The target was a 3-hydroxylacyl-ACP dehydratase from Myxococcia, or possibly one domain of it. Its site combined a largely nonpolar strand, neighbouring helices and loops bearing charged side chains.

Target sequence: MTDFPPISVLVPHQEPMVLLDRVLVWTPGRVECAFVVRNGERFVEDGLLAAPLTLEHMAQAVATCVGYEAYLDGRGMRVGMIVAIRKFSAFGSAKAVGDELIVRADRDRGNDVLSHFHCEVRDASELFTSATLTLLHSEGLVQKMSSPD

Starting minibinder, 74 residues: LFFLALDLKELLSKNMSDSDKKGFLRLYEFYVKEMMKSFDMSEEEAKEVMEEFNEKADAGDEEKVLKIFKLLMK

Backbone model:
Amino acid sequence: MTDFPPISVLVPHQEPMVLLDRVLVWTPGRVECAFVVRNGERFVEDGLLAAPLTLEHMAQAVATCVGYEAYLDGRGMRVGMIVAIRKFSAFGSAKAVGDELIVRADRDRGNDVLSHFHCEVRDASELFTSATLTLLHSEGLVQKMSSPD
Amino acid sequence: LFFLALDLKELLSKNMSDSDKKGFLRLYEFYVKEMMKSFDMSEEEAKEVMEEFNEKADAGDEEKVLKIFKLLMK
Repeated sequence: MTDFPPISVLVPHQEPMVLLDRVLVWTPGRVECAFVVRNGERFVEDGLLAAPLTLEHMAQAVATCVGYEAYLDGRGMRVGMIVAIRKFSAFGSAKAVGDELIVRADRDRGNDVLSHFHCEVRDASELFTSATLTLLHSEGLVQKMSSPD
Repeated sequence: LFFLALDLKELLSKNMSDSDKKGFLRLYEFYVKEMMKSFDMSEEEAKEVMEEFNEKADAGDEEKVLKIFKLLMK
């Protein structure tokens, strides 16, 4: 069982924008993260997190996936952008404060410039939302040499 | 810097519930504002950039996507 660093050091987002609580599983190109829906969070309104807002959780899972890869390689935090969203599906309208959800991101295909991730948010075993997100990588801003200084 | 470039035209053209449309619009507007602040651009410019990213990424035009990104990072 791997002890993962806090998501806040794996993604470029600043508090309070980090919405994921912890990494559960990581392998190259795959991540699962947990979060609990809480009052006072940016996208929670009237005690509810509406289904389309989980696109942000999916995006942060993608960032976490590539951020942990960079972390393990001794590279600086990657700069990137989600430049396309495809096939968004919702199987419910919202989740309530107190619900614990799992977001999963799996790299479907890609290269050093663009990567495509299949993303799912689940309540226990039940699918809540899914989408395919396209990540633009930026190697030029955060690439570190492998040699020590 | 990590942004979500949303394409309202493609997503809102689907048969979405009113609740889903409202949720997506909240996220879209948030990232339009973040683009405006991060790159010191107008709302119209931010929306155009987000749409162009989506269009070129969907077409698989890696060269154009990188060109847009490099212009933003000037």

All structures and effects on binding described here were computed, not measured. Each mutant was compared with the parent sequence, meaning the best design up to that point. Replaced residues belong to the binder, and their contact partners to the target.

## Mutant 1

Leu1Gln/Phe30Tyr/Asn54Ser changed two residues with backbone hydrogen bonds, Leu1 to Gly80 and Asn54 to Val83, along with a ring lying against Met17, Arg42 and Phe43. The combination was predicted to be tolerated, and the parent stayed. Tyrosine kept the ring's partners, while both backbone bonds faded at little apparent cost.

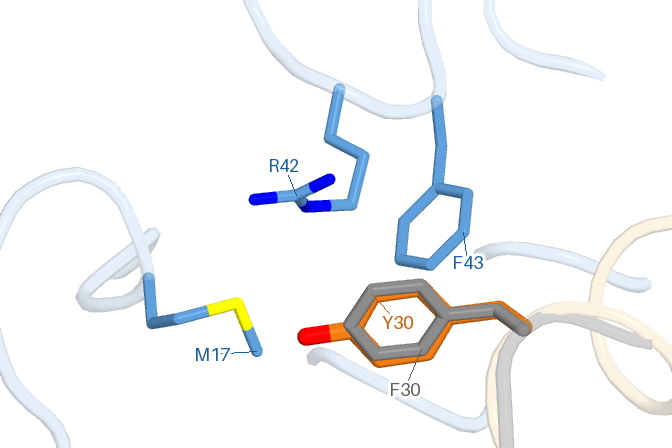
Phe30Tyr beside target Met17, Arg42 and Phe43, with the old side chain gray, the new one orange and target residues blue. Only one of the repeated predictions is pictured each time, with dashes for its possible hydrogen bonds; the text counts only contacts that most of the models share.

## Mutant 2

In Leu1Gly/Met16Tyr/Arg26Lys/Tyr31His, Leu1 had bonded to Gly80, Met16 had lacked a steady partner, Arg26 had engaged Phe43 and Glu45, and Tyr31 had bonded to Glu56. Predicted binding was stronger, and all four replacements were carried forward. Tyr16 packed against Phe88 and hydrogen-bonded to its backbone, while Lys26 kept the Glu45 salt bridge and His31 the Glu56 bond. The added aromatic contact was a plausible, though not isolated, cause.

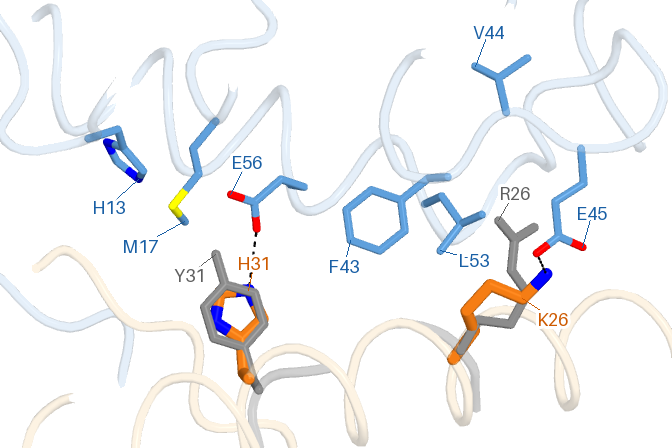
Arg26Lys and Tyr31His near target Phe43, Glu45 and Glu56.

## Mutant 3

Phe30Tyr/His31Ser/Glu34Tyr/Leu66Asn altered Phe30 and Glu34, both touching Met17, the His31 bond to Glu56, and a leucine grazing Leu136. The modelled interaction got weaker. Tyr30 hydrogen-bonded to Arg42, but Ser31 and Tyr34 found no steady partners. Serine was probably too short to reach Glu56.

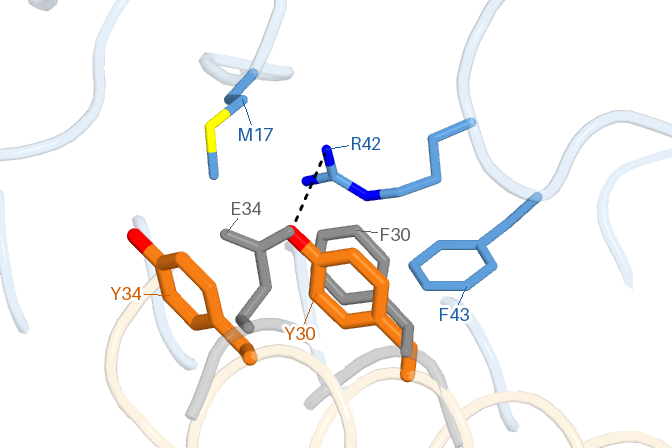
Phe30Tyr and Glu34Tyr with target Met17, Arg42 and Phe43.

## Mutant 4

Phe24Leu/Leu27Met/Glu62Thr involved Phe24 on Pro52, Leu55 and Phe88, Leu27 on Phe43, Leu53 and Leu55, and Glu62, which bonded to Asn111 and touched Val113 and Leu114. Predicted binding was reduced. Both new residues in the second helix left Leu55, Thr62 made no lasting contact, and binder Tyr16 lost its hydrogen bond. Any of these losses could have mattered.

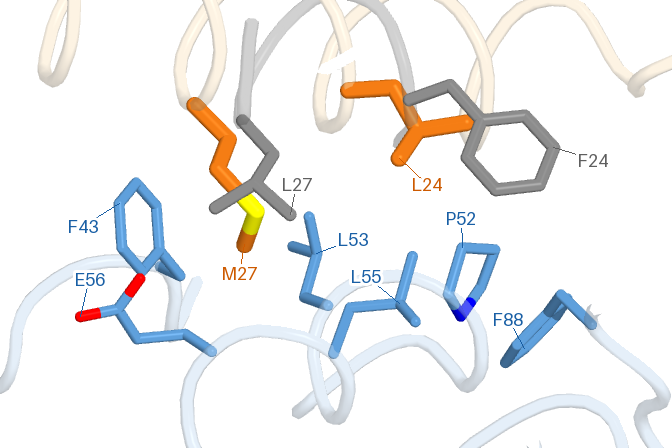
Leu27Met and Phe24Leu around target Pro52, Leu53, Leu55 and Phe88.

## Mutant 5

Phe3Asn/Ala5Val/Leu27Lys changed two residues paired with the Ile82 backbone, of which Phe3 also covered Met81, plus the leucine on Phe43, Leu53 and Leu55. This was predicted to be severely damaging, and no reliable bound arrangement emerged. Placing an amide and a charge against nonpolar surfaces may have been responsible.

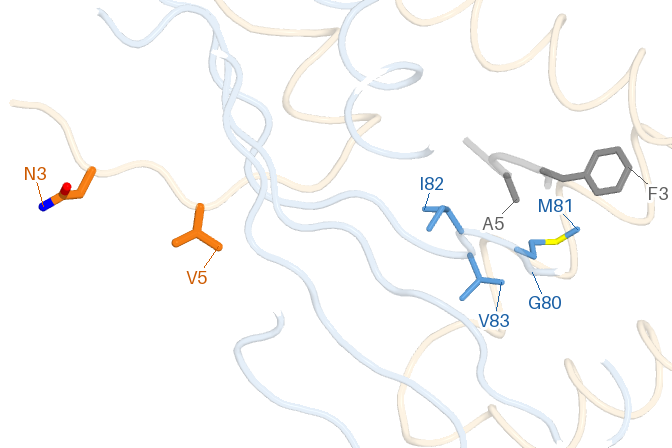
Phe3Asn and Ala5Val, superimposed on the parent's pose, along target Gly80 to Val83.

## Mutant 6

Leu4Trp/Glu62Asn/Met73His replaced the leucine nestled among Leu55, Ala59, Ile82 and Ile85, the glutamate bonded to Asn111, and a methionine touching Lys144. Predicted binding was weaker. Trp4 kept its neighbours and added a bond to Glu56, His73 touched Val79, and Asn62 retained only Val113. Lost reach at position 62, or crowding by tryptophan, may have outweighed the new bond.

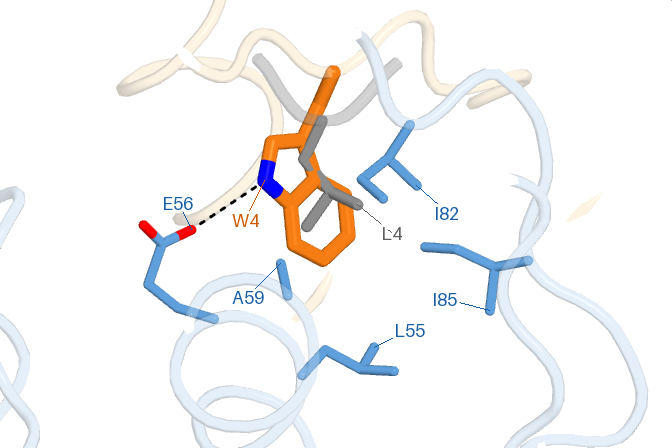
Leu4Trp amid target Leu55, Glu56, Ala59, Ile82 and Ile85.

## Mutant 7

Before Phe2Leu/Leu27Ile, Phe2 had contacted a broad patch including Pro12, His13, Ala63 and Leu135, and Leu27 had met Phe43, Leu53 and Leu55. Predicted binding was essentially unchanged, so neither replacement was kept. Leu2 settled against Ala59, Gln60, Ala63 and Met81, and Ile27 preserved the leucine's contacts. A ring seemed dispensable at position 2.

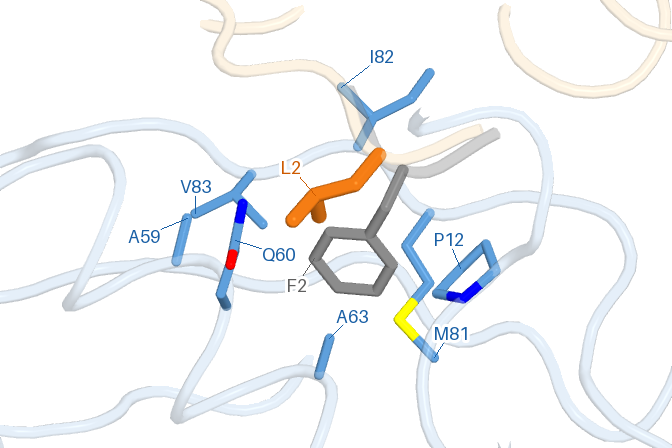
Phe2Leu near target Ala59, Gln60, Ala63 and Met81.

## Mutant 8

Phe2Asp/Glu34Lys put a charge in place of the same ring and reversed one beside Met17. The pair was predicted to be tolerated, without displacing the parent. Asp2 gave up the broad patch but hydrogen-bonded to the Met81 backbone, perhaps in compensation, and Lys34 still touched Met17.

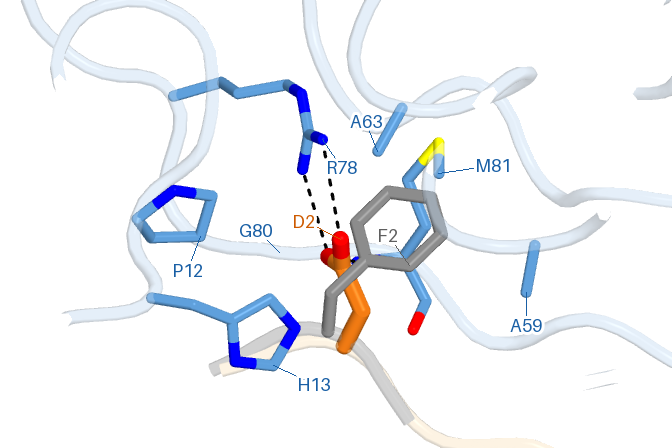
Phe2Asp with target Ala63, Gly80 and Met81.

## Mutant 9

Phe2Gln/Leu6Val/Phe30Val again exchanged the ring near Ala63, together with Leu6 on Ile85 and Phe30 on Met17, Arg42 and Phe43. The modelled interaction weakened. Gln2 bonded to the Met81 backbone as aspartate had, so the likelier causes were the shortened side chains: Val6 hardly reached Ile85, and Val30 lost Met17.

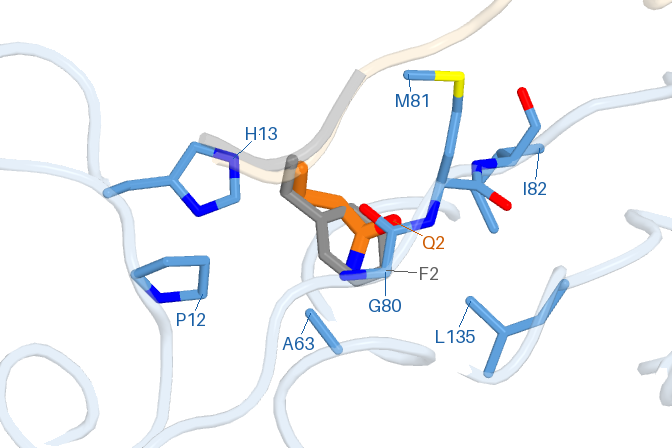
Phe2Gln beside target Ala63, Gly80 and Met81.

## Mutant 10

Leu4Phe/Ala5Gly/Lys26Arg/Glu62Asp affected Leu4 between Leu55 and Ile85, Ala5 paired with Ile82, Lys26 bridging to Glu45, and Glu62 bonded to Asn111. Predicted binding was much weaker. Most contacts survived, although Asp62 kept only Leu114. The contacts did not explain so large a fall; ring bulk or glycine's flexibility might have contributed.

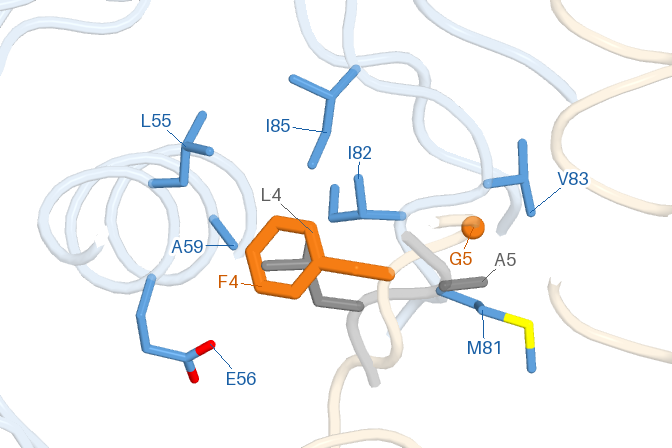
Leu4Phe and Ala5Gly near target Leu55, Ala59, Ile82 and Ile85.

## Mutant 11

Leu4Gln/Phe69His/Lys74Asp introduced polar groups at Leu4, beside Leu55 and Ile82, and at Phe69, on Leu136 and Leu141; Lys74 had no steady partner. The set was predicted to be damaging. Gln4 hydrogen-bonded to Glu56 and the Leu55 backbone, while His69 lost Leu141. The new bonds probably failed to repay the cost of burying polar atoms.

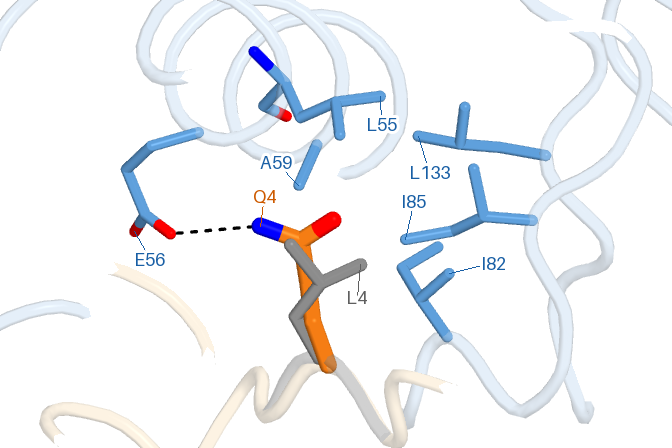
Leu4Gln among target Leu55, Glu56, Ala59 and Ile82.

## Mutant 12

Phe53Leu/Lys74Gln trimmed a ring resting on Met81 and Val83 and neutralized the unengaged terminal lysine. Predicted binding improved, and this became the parent sequence. Binder Leu53 touched only Met81, Gln74 remained free, and binder Phe69 gained contact with Gly80. The smaller residue may have let the helices settle more closely, though the contacts gave no clear explanation.

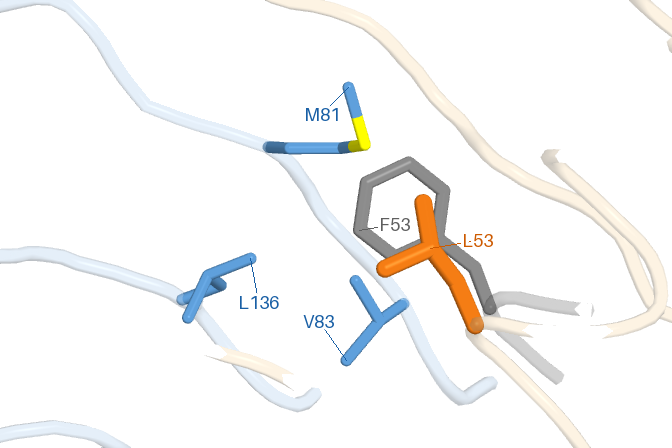
Phe53Leu with target Met81, Val83 and Leu136.

## Mutant 13

Phe3Leu/Leu4Ala/Phe24Tyr/Ala57Gly changed Phe3 on Met81, Leu4 on Leu55, Ala59 and Ile82, Phe24 on Pro52, Leu55 and Phe88, and Ala57 on Val83. The modelled interaction got far weaker. Leu3 moved into the space position 4 had filled, and Ala4 took over the Ile82 backbone bond, suggesting that the segment had slipped by one residue. Tyr24 retained only Leu55.

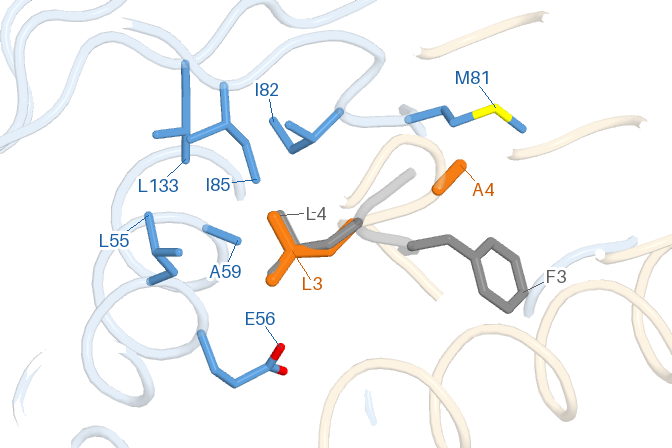
Phe3Leu and Leu4Ala near target Ala59, Met81, Ile82 and Ile85.

## Mutant 14

Leu27Val/Phe30Met exchanged neighbours on one helical face, Leu27 against Phe43 and Leu55, and Phe30 against Met17, Arg42 and Phe43. Predicted binding was sharply reduced. Val27 reached only target Leu53, and Met30 traded Met17 for Glu56. This surface apparently needed fuller coverage at one or both positions.

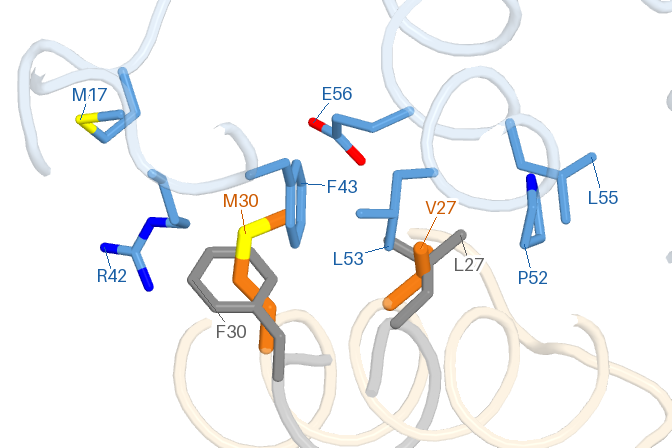
Phe30Met and Leu27Val facing target Met17, Phe43, Leu53 and Leu55.

## Mutant 15

Phe2Met/Phe30Tyr/Phe69Tyr replaced rings lying near Ala63 and Leu135, Arg42 and Phe43, and Leu136 and Leu141, respectively. Predicted binding stayed about level, and the parent was retained. Met2 covered much of the old patch. Tyr30 bonded to Arg42 and Tyr69 to the Val79 backbone, perhaps offsetting the packing each gave up.

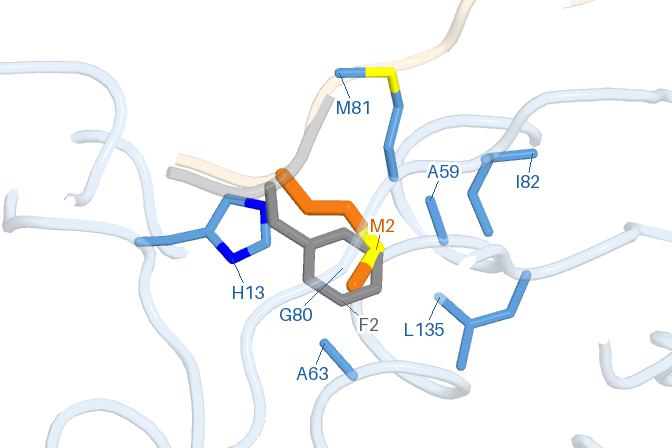
Phe2Met with target Ala63, Met81, Ile82 and Leu135.

## Mutant 16

Gly1Leu/Tyr16Met/Lys26Arg/Gln74Lys restored four starting residues where Gly1 had bonded to Gly80, Tyr16 had held Phe88, Lys26 had paired with Glu45 and Gln74 had been free. The reversal was predicted to be strongly damaging. Arg26 kept the salt bridge, but Leu1 lost the Gly80 bond and Met16 abandoned Phe88. This supported, without proving, a role for tyrosine at position 16.

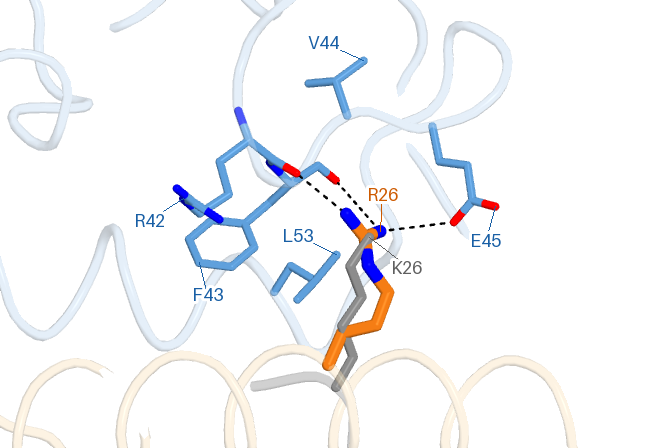
Lys26Arg beside target Phe43, Glu45 and Leu53.

## Mutant 17

Phe2Met/Phe3Leu/Leu4Ile altered consecutive residues resting on Ala63 and Leu135, on Met81, and on Leu55, Ala59 and Ile82. The trio was predicted to be advantageous and entered the parent sequence. Met2 kept much of its patch, Leu3 preserved Met81 packing and the Ile82 backbone bond, and Ile4 met Ala59, Ile82 and Ile85. Isoleucine favors extended backbones and may have steadied the pairing, but its contribution was not isolated.

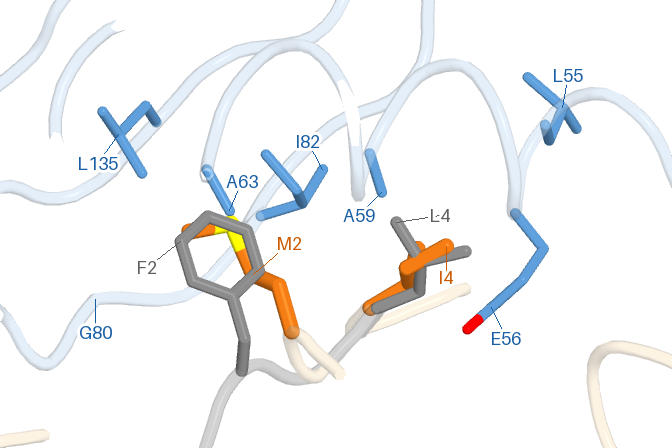
Phe2Met and Leu4Ile near target Ala59, Ala63, Ile82 and Leu135.

## Mutant 18

His31Lys/Glu34Thr/Phe39Tyr/Leu66Trp involved His31 bonded to Glu56, an unengaged Glu34, Phe39 on Met81, and Leu66 on Val113 and Leu141. Predicted binding was far weaker. Lys31 formed a salt bridge with Glu56, but Tyr39 scarcely met Met81, Trp66 shifted toward Leu136 and Ser138, and binder Tyr16 lost Phe88. The larger side chains may have unseated the binder.

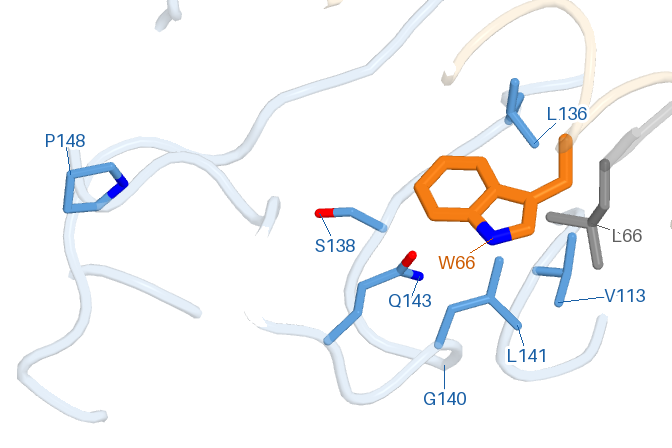
Leu66Trp among target Val113, Leu136, Ser138 and Leu141.

## Mutant 19

Met2Lys/Phe24Gln/Lys26Ala/Leu66Glu removed nonpolar contacts with Ile82, Pro52 and Val113, among others, and the salt bridge to Glu45. The modelled interaction became much weaker, with no dependable pose. Stripping several separate patches at once was the likely cause.

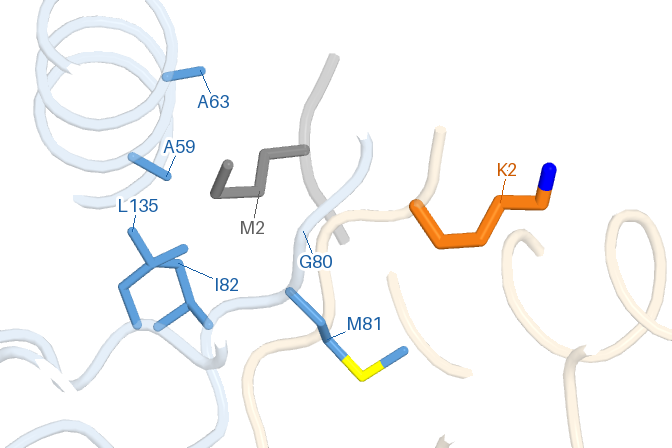
Met2Lys, superimposed on the parent's pose, near target Ala63, Ile82 and Leu135.

## What the target favored

Mutant 17 was the best design overall, with a confidently modelled interface and predicted binding far stronger than at the start.

Final sequence: GMLIALDLKELLSKNYSDSDKKGFLKLYEFHVKEMMKSFDMSEEEAKEVMEELNEKADAGDEEKVLKIFKLLMQ

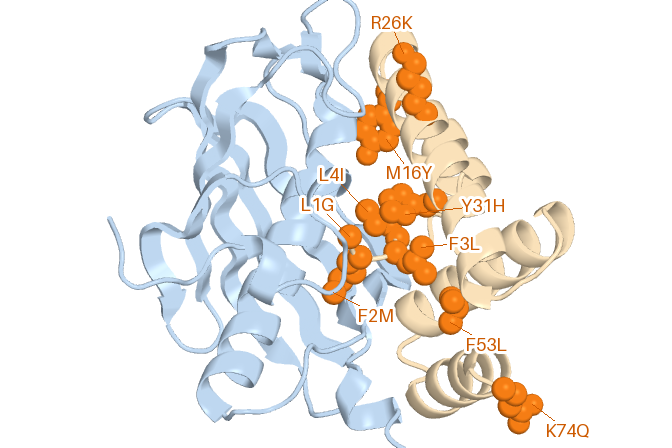
The final complex, with the target pale blue, the binder pale orange and side chains differing from the start as orange spheres.

The predictions favored an extended binder N-terminus paired with the target's Ile82 backbone, with nonpolar residues at positions 3 and 6 and isoleucine or leucine at 4. Position 2 was more permissive.

Beyond this segment, they favored binder Tyr16 and Phe24 against target Phe88, leucine or isoleucine at 27 against target Phe43 and Leu55, and a ring at 30 near target Arg42. Binder Lys26, His31 and Glu62 supplied polar links to target Glu45, Glu56 and Asn111. Binder Leu53, Leu66 and Phe69 covered the target's nonpolar surface from Val83 to Leu141.

Because replacements came in groups, these preferences remained inferences. The predictions argued against large rings, alanine or glutamine at position 4, shortening residues 27, 30 or 62, and trading broad nonpolar packing for polar groups, even when a new hydrogen bond resulted.